The target is the RQC P-site tRNA stabilizing factor from Bacillota.

Target sequence: MRLDKYLKVSRLIKRRTVARQACDGGRIVVNGKLAKASTKVSIDDIIEINFGNKSVKVQVLKIKDTSKKDEAEELFKYL

Starting nanobody (VHH), numbered sequentially along the chain: QVQLQESGGGLVQAGGSLRLSCAASGNTISGWPMGWYRQAPGKEREFVAAIYIDGDTDYADSVKGRFTISRDNAKNTVYLQMNSLKPEDTAVYYCASGNREYWGQGTQVTVSS

Backbone model:
Amino acid sequence: MRLDKYLKVSRLIKRRTVARQACDGGRIVVNGKLAKASTKVSIDDIIEINFGNKSVKVQVLKIKDTSKKDEAEELFKYL
Amino acid sequence: QVQLQESGGGLVQAGGSLRLSCAASGNTISGWPMGWYRQAPGKEREFVAAIYIDGDTDYADSVKGRFTISRDNAKNTVYLQMNSLKPEDTAVYYCASGNREYWGQGTQVTVSS
Repeated sequence: MRLDKYLKVSRLIKRRTVARQACDGGRIVVNGKLAKASTKVSIDDIIEINFGNKSVKVQVLKIKDTSKKDEAEELFKYL
Repeated sequence: QVQLQESGGGLVQAGGSLRLSCAASGNTISGWPMGWYRQAPGKEREFVAAIYIDGDTDYADSVKGRFTISRDNAKNTVYLQMNSLKPEDTAVYYCASGNREYWGQGTQVTVSS
């Protein structure tokens, strides 16, 4: 699954366009490396998301293509 | 670990307002997607509102224009401002992390007609 899609379906970011812009703006790190919107996400990947002075680090638990809000919240854990 | 504690619930007349608070301890929740859910007796838990790292928000259709989610990162707290309350808003309200890993214990909101 593309990183920009994963950020949206996991509800880490509400809108896919914002997720893509965050990747293009150098705000997303995967496994210690700066990521692209097209970066493929794998289980156990460590994703760091940076917006201004805020930073969130998560580990990928599941990769599912879902639009349901209840299902999105089971896809990762906070680090 | 994170612990979430809701407060601000109570009894209010229809048309009234309440502000719920969700205080986090044990770690910062700054930047975390956070949400409010509610459960009325005999019903499934339902989504109410969410706030994201960029400050964007999302709401259930039944509360749009009446409820506002916000956060204060300095206080490690998320809020739900509930205006124009209706009897159908009566429920236990829960604060949760966006991935539903962490939940508060809930606070009762009762709206009388």

All structures and effects on binding described here are a prediction model's estimates, presumably reasonable but not measured.

The first variant, Y52Q, is predicted to bind much more weakly than its parent, the starting design. In the parent, Y52 of CDR2 lies against target R11, I13 and K14 and hydrogen-bonds to R11. With glutamine, the complex cannot be modelled reliably. Glutamine can still form hydrogen bonds, so the missing aromatic surface is the likelier cause.

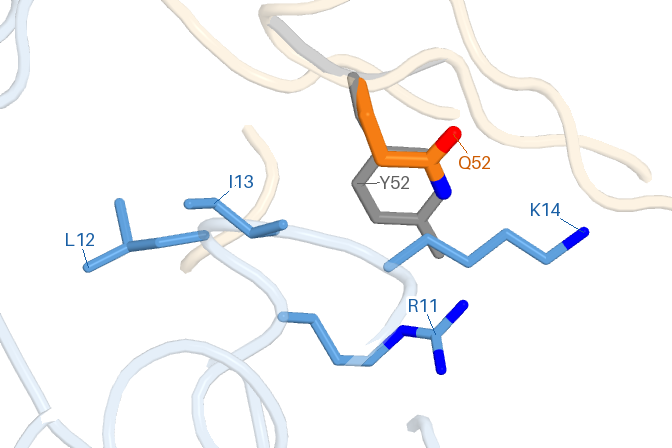
Y52Q overlaid on the parent's pose, with the old side chain in gray, the new one in orange and target R11, L12, I13 and K14 in blue. Only one of the repeated predictions is pictured each time, with dashes for its possible hydrogen bonds; a bond that most other predictions lack is treated as absent in the text.

Y52D+Y102F also gives far weaker predicted binding, and no dependable pose. Aspartate removes the ring that covers the target's R11–K14 loop, while Y102 of CDR3 only grazes target Y78 in the parent. Position 52 is the more plausible culprit, although the two edits are not separated.

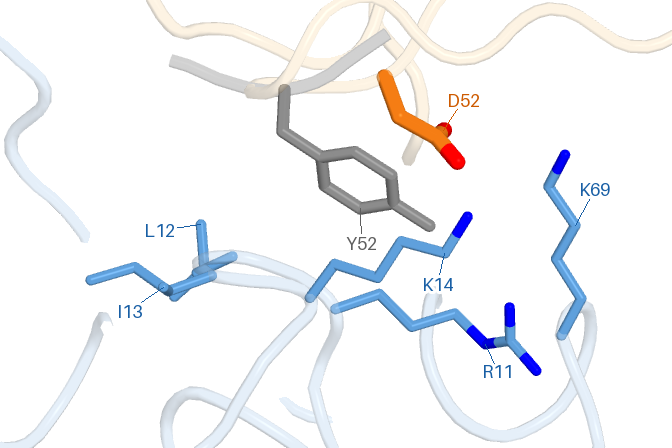
Y52D beside target R11, L12, I13, K14 and K69.

With P33W+T57V, the nanobody is predicted to bind much more weakly. P33 of CDR1 normally rests against target L12 and Y78, and T57 of CDR2 hydrogen-bonds through its backbone to target K14. The variant's placement is uncertain. Valine could in principle keep a backbone bond, whereas tryptophan may be too large for the space that proline occupies.

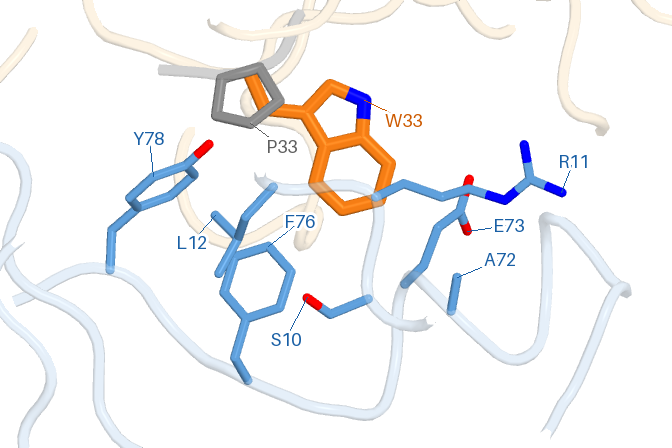
P33W among target residues including R11, L12, F76 and Y78.

P33L is predicted to bind more weakly than the parent. Unlike proline, leucine has a backbone NH, and position 33 gains a backbone hydrogen bond to target Y78. However, its side chain meets target R11 instead of L12 and Y78. Binder I53 also loses its packing against target K54, and binder E101 its bond to the target Y78 backbone, suggesting that leucine disturbs the surrounding fit.

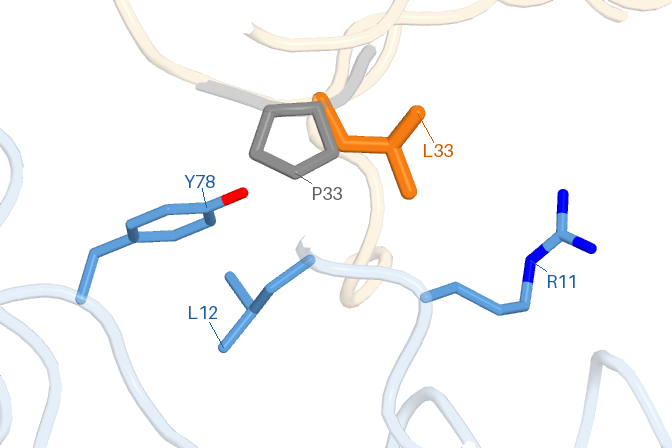
P33L with target R11, L12 and Y78.

For S30E, in CDR1, the prediction is much weaker binding. Serine only brushes target K54, S55 and V56. Glutamate lies against K54 without forming a salt bridge, and binder I53 loses its packing on that lysine. Competition for the lysine may contribute, but these small changes do not fully explain so large an effect.

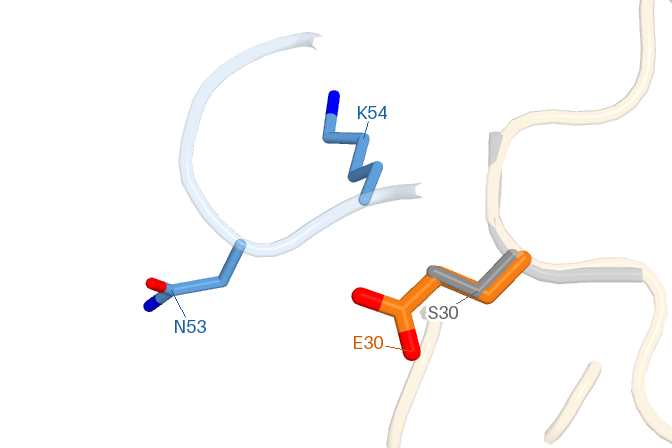
S30E next to target N53 and K54.

The pair Y52F+R100Y is predicted to bind far more weakly. Phenylalanine keeps the ring at position 52 but lacks the hydroxyl for bonding to target R11. In CDR3, tyrosine replaces an arginine that contacts target D70 and E73 and hydrogen-bonds to the D70 backbone. No reliable complex emerges, and this variant alone cannot apportion the loss.

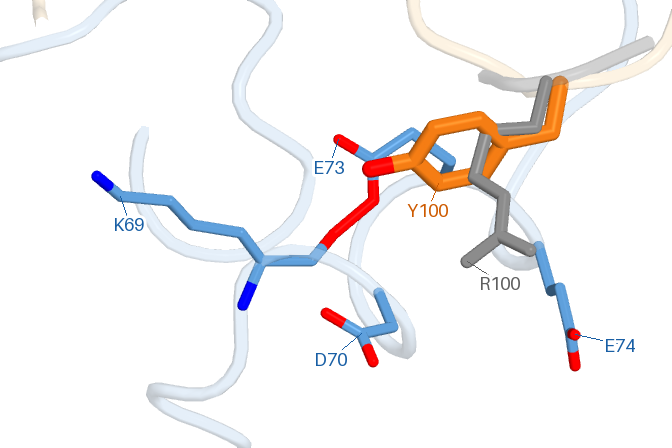
R100Y overlaid on the parent's pose, with target K69, D70, E73 and E74.

N99R is expected to bind much more weakly as well. The parent's N99, in CDR3, fits against target E73, F76 and Y78 and hydrogen-bonds to the F76 backbone. The arginine variant has no trustworthy pose. A long, charged side chain probably cannot reproduce the fit of a short amide so close to the target's main chain.

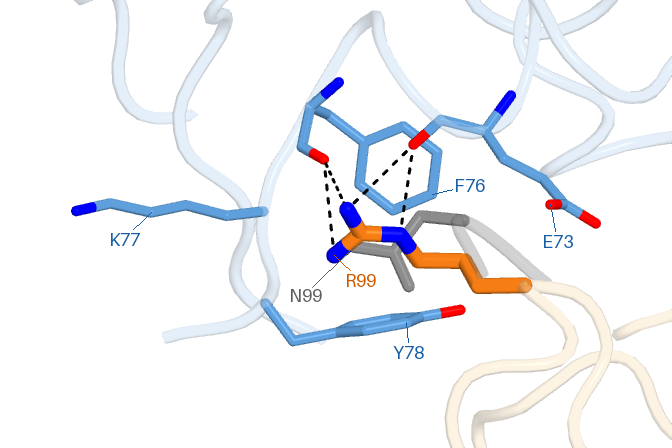
N99R with target E73, F76, K77 and Y78.

I53F, in CDR2, weakens predicted binding. Isoleucine contacts target F51 and K54 and makes a backbone hydrogen bond to K54. Phenylalanine keeps these and also reaches target I49, S55 and V56, while binder N27 and S30 gain hydrogen bonds to the target backbone. Binder D54 loses its contact with target F51, but the contacts do not readily explain the result: more of them need not mean a better design.

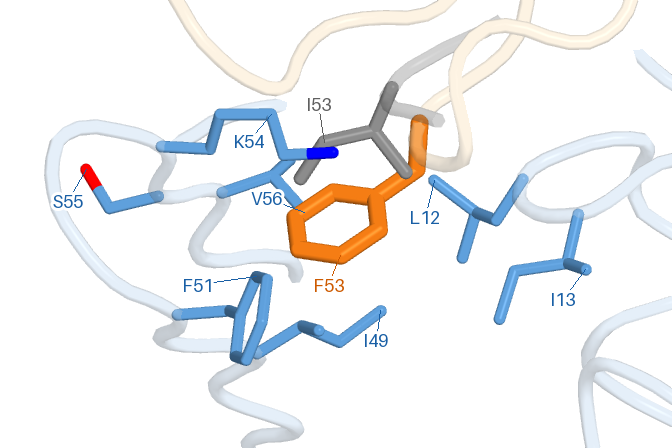
I53F among target residues including I49, F51, K54, S55 and V56.

The P33F variant is predicted to bind far more weakly and cannot be placed on the target with confidence. Together with the leucine and tryptophan variants, it suggests that the space beside target L12 and Y78 is too tight for a bulky side chain, even a hydrophobic one.

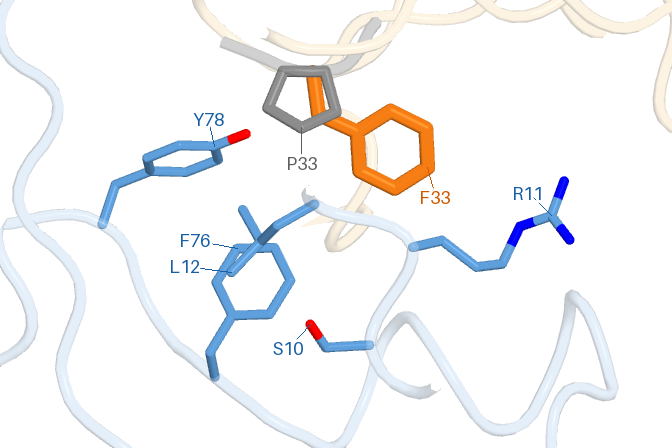
P33F with target S10, R11, L12, F76 and Y78.

On its own, R100Y is predicted to bind much more weakly, again without a dependable pose. This edit is therefore enough to account for the earlier Y52F+R100Y result. It exchanges a flexible, positive side chain for a rigid ring beside the acidic target residues D70 and E73, where the ring may be hard to accommodate.

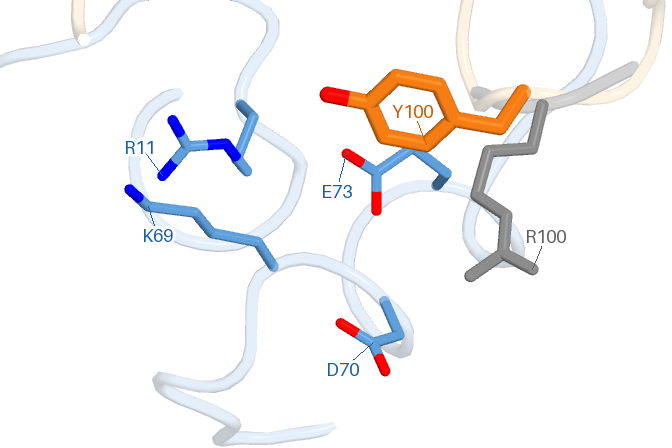
R100Y overlaid on the parent's pose, with target R11, K69, D70 and E73.

P33V+T57Y is predicted to bind more tightly and replaces the starting design as the parent. V33 keeps the contact with target L12 and trades packing on target Y78 for a backbone hydrogen bond to it. Valine plausibly offers the same backbone NH as leucine while being compact enough to fit. Y57 retains the backbone bond to target K14, although binder D56 no longer packs against that lysine. Neither edit is tested alone, so the gain belongs to the pair.

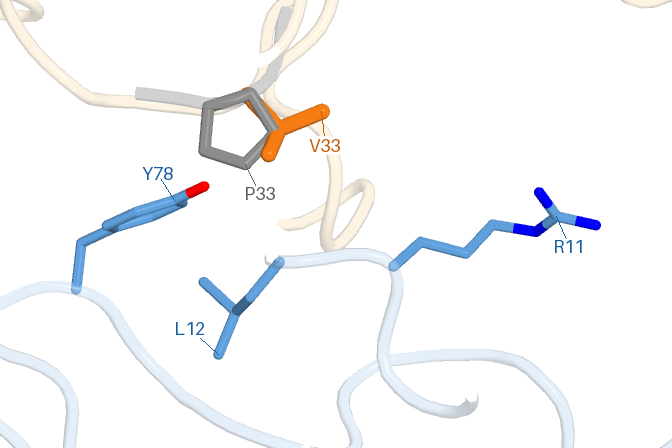
P33V with target R11, L12 and Y78.

Adding S97D to this parent gives much weaker predicted binding. S97 of CDR3 sits against target Y78, and with aspartate the binding mode becomes uncertain. A likely reason is the cost of partly burying a negative charge against an aromatic ring.

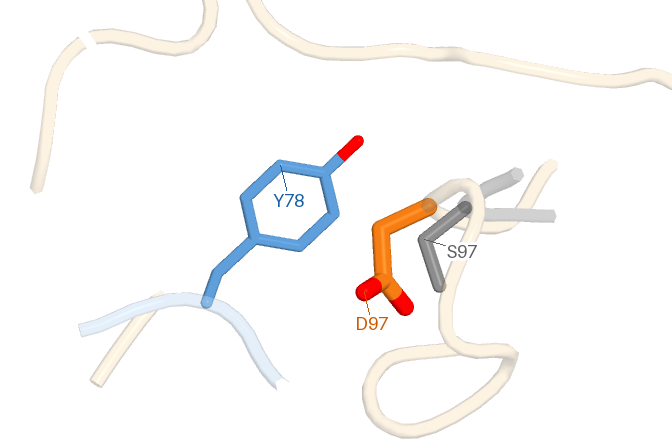
S97D beside target Y78.

W32F+Y57A is predicted to bind far more weakly than the parent. In CDR1, W32 contacts target Y78, and F32 contacts both Y78 and V56. A57 keeps the backbone bond to target K14, binder Y37 gains a hydrogen bond to target E73, and binder D56 packs against K14 again. These contacts do not explain the loss. Both edits shrink an aromatic residue, and either could be responsible.

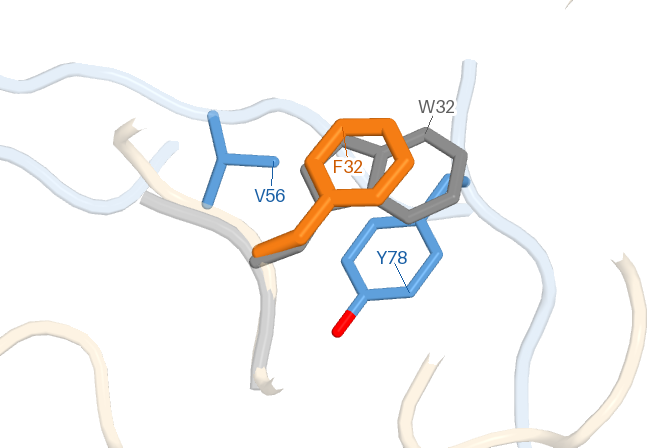
W32F with target V56 and Y78.

With D54S, in CDR2, the nanobody is predicted to bind more tightly, and the edit is carried forward. Serine lies against target F51, as aspartate does. Binder D56 regains its packing on target K14, while binder D58 loses a salt bridge to that lysine. A small neutral residue is probably easier than a carboxylate to hold against the nonpolar ring of F51.

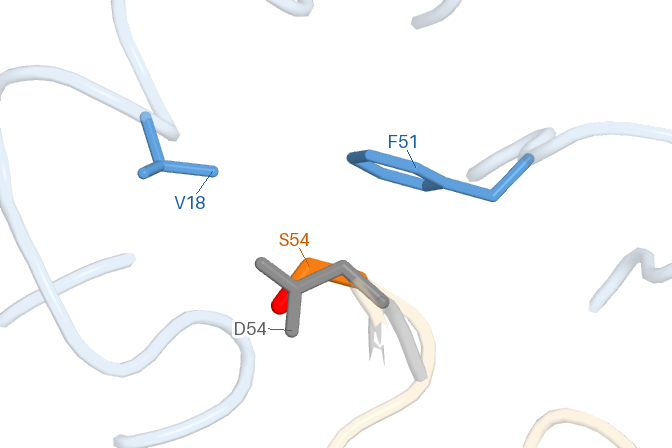
D54S with target V18 and F51.

Y52F+S54D is predicted to bind about as tightly as the parent, which is retained. In this parent Y52 contacts target R11, I13 and K14 without a hydrogen bond, and F52 does the same. The restored D54 still meets target F51, and binder D56 again loses its packing on K14. The ring at position 52 thus seems to matter more than the hydroxyl, although opposing effects of the two edits could be cancelling.

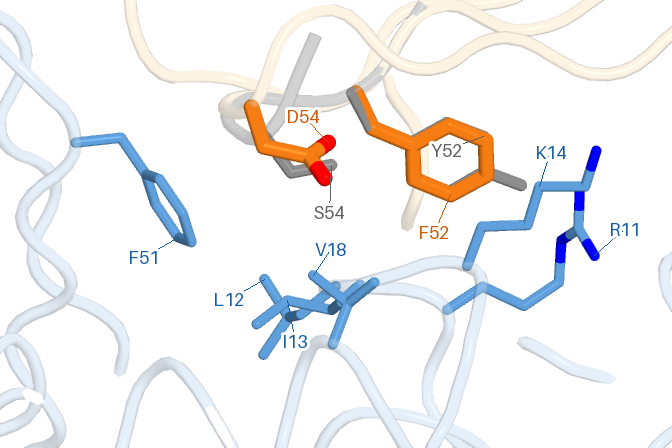
Y52F+S54D with target R11, L12, I13, K14, V18 and F51.

R100G tightens predicted binding and becomes part of the parent. Before the edit, R100 hydrogen-bonds to the backbone of target K69, whereas glycine only skims target A72 and E74. The gains appear elsewhere: framework residues Y37 and F47 now contact target A72 and D70, respectively, and binder N99 forms a main-chain hydrogen bond with the backbone of target E74. Removing the side chain may let this target loop settle closer, which a bulky tyrosine would not allow.

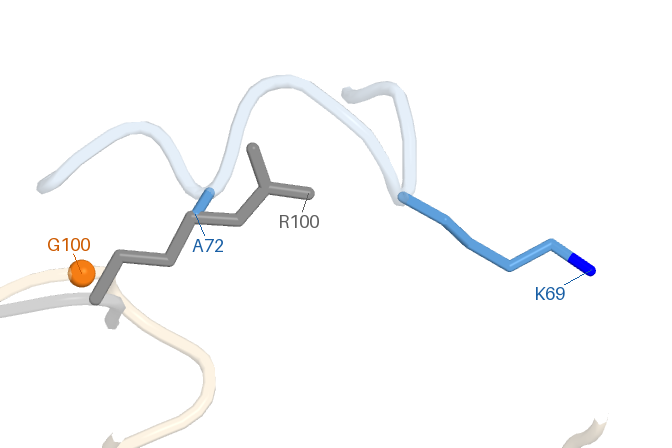
R100G with target K69 and A72.

For I53E, binding is predicted to be much weaker, and no reliable pose is found. The parent's I53 lies against target I49, F51 and K54. Although glutamate might pair with the lysine, it would also bring a charge to a largely hydrophobic patch, which probably costs more than the pairing returns.

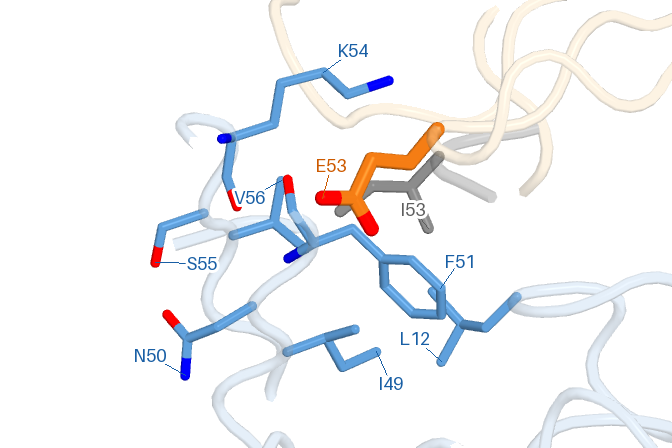
I53E overlaid on the parent's pose, with target residues including I49, F51, K54 and V56.

N27L+I53M is predicted to bind far more weakly, with the arrangement of the complex left unresolved. N27 of CDR1 makes only glancing contact with target L79 in the parent. Methionine keeps position 53 hydrophobic but lacks the branched shape of isoleucine. A need for that shape would agree with I53F and I53E, though an effect of N27L cannot be excluded.

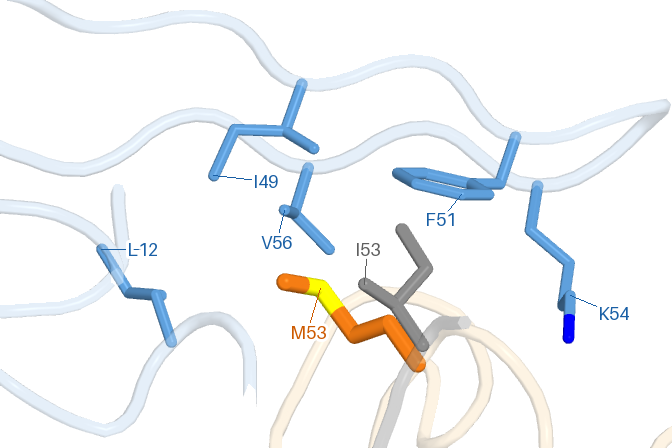
I53M overlaid on the parent's pose, with target L12, I49, F51, K54 and V56.

The best design overall is P33V+D54S+T57Y+R100G. Its interface is modelled with confidence, and it is predicted to bind much more tightly than the starting nanobody.

Final sequence: QVQLQESGGGLVQAGGSLRLSCAASGNTISGWVMGWYRQAPGKEREFVAAIYISGDYDYADSVKGRFTISRDNAKNTVYLQMNSLKPEDTAVYYCASGNGEYWGQGTQVTVSS

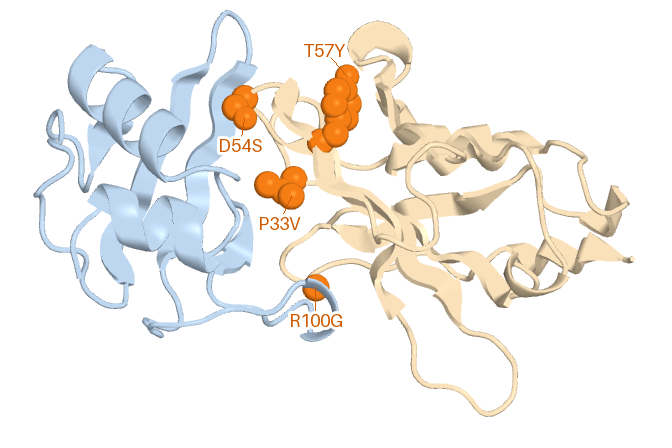
The whole final complex, with the target in pale blue, the binder in pale orange and the side chains that differ from the start as orange spheres.

The predictions favor a binder that engages the target's basic R11–R15 loop and the nearby hydrophobic patch through CDR2. An aromatic ring at binder position 52 covers target R11, I13 and K14. Binder D56 forms a salt bridge with target R15, and binder D58 with target R11 and K69. Position 57 bonds to target K14 through its backbone, with tyrosine supported only in combination with V33. Against target I49 and F51, isoleucine is the best residue tried at position 53, and neutral serine is favored beside it at 54.

Around target L12 and Y78, the models favor keeping binder W32 and placing a compact residue with a free backbone NH, such as valine, at position 33. Small, neutral S97 and N99 are best left in place, and binder N99 and E101 hydrogen-bond to the target backbone. Glycine is favored at position 100, apparently because it lets the target's K69–E74 segment meet CDR3 and the framework, where Y37, F47 and W103 provide aromatic surfaces.

The predictions disfavor losing the ring at binder position 52, bulky residues at 33, arginine at 99, tyrosine at 100, and acidic residues at 30, 53 and 97. Negative charge appears useful where it forms salt bridges with the target's basic side chains, and costly against its aromatic and hydrophobic surfaces.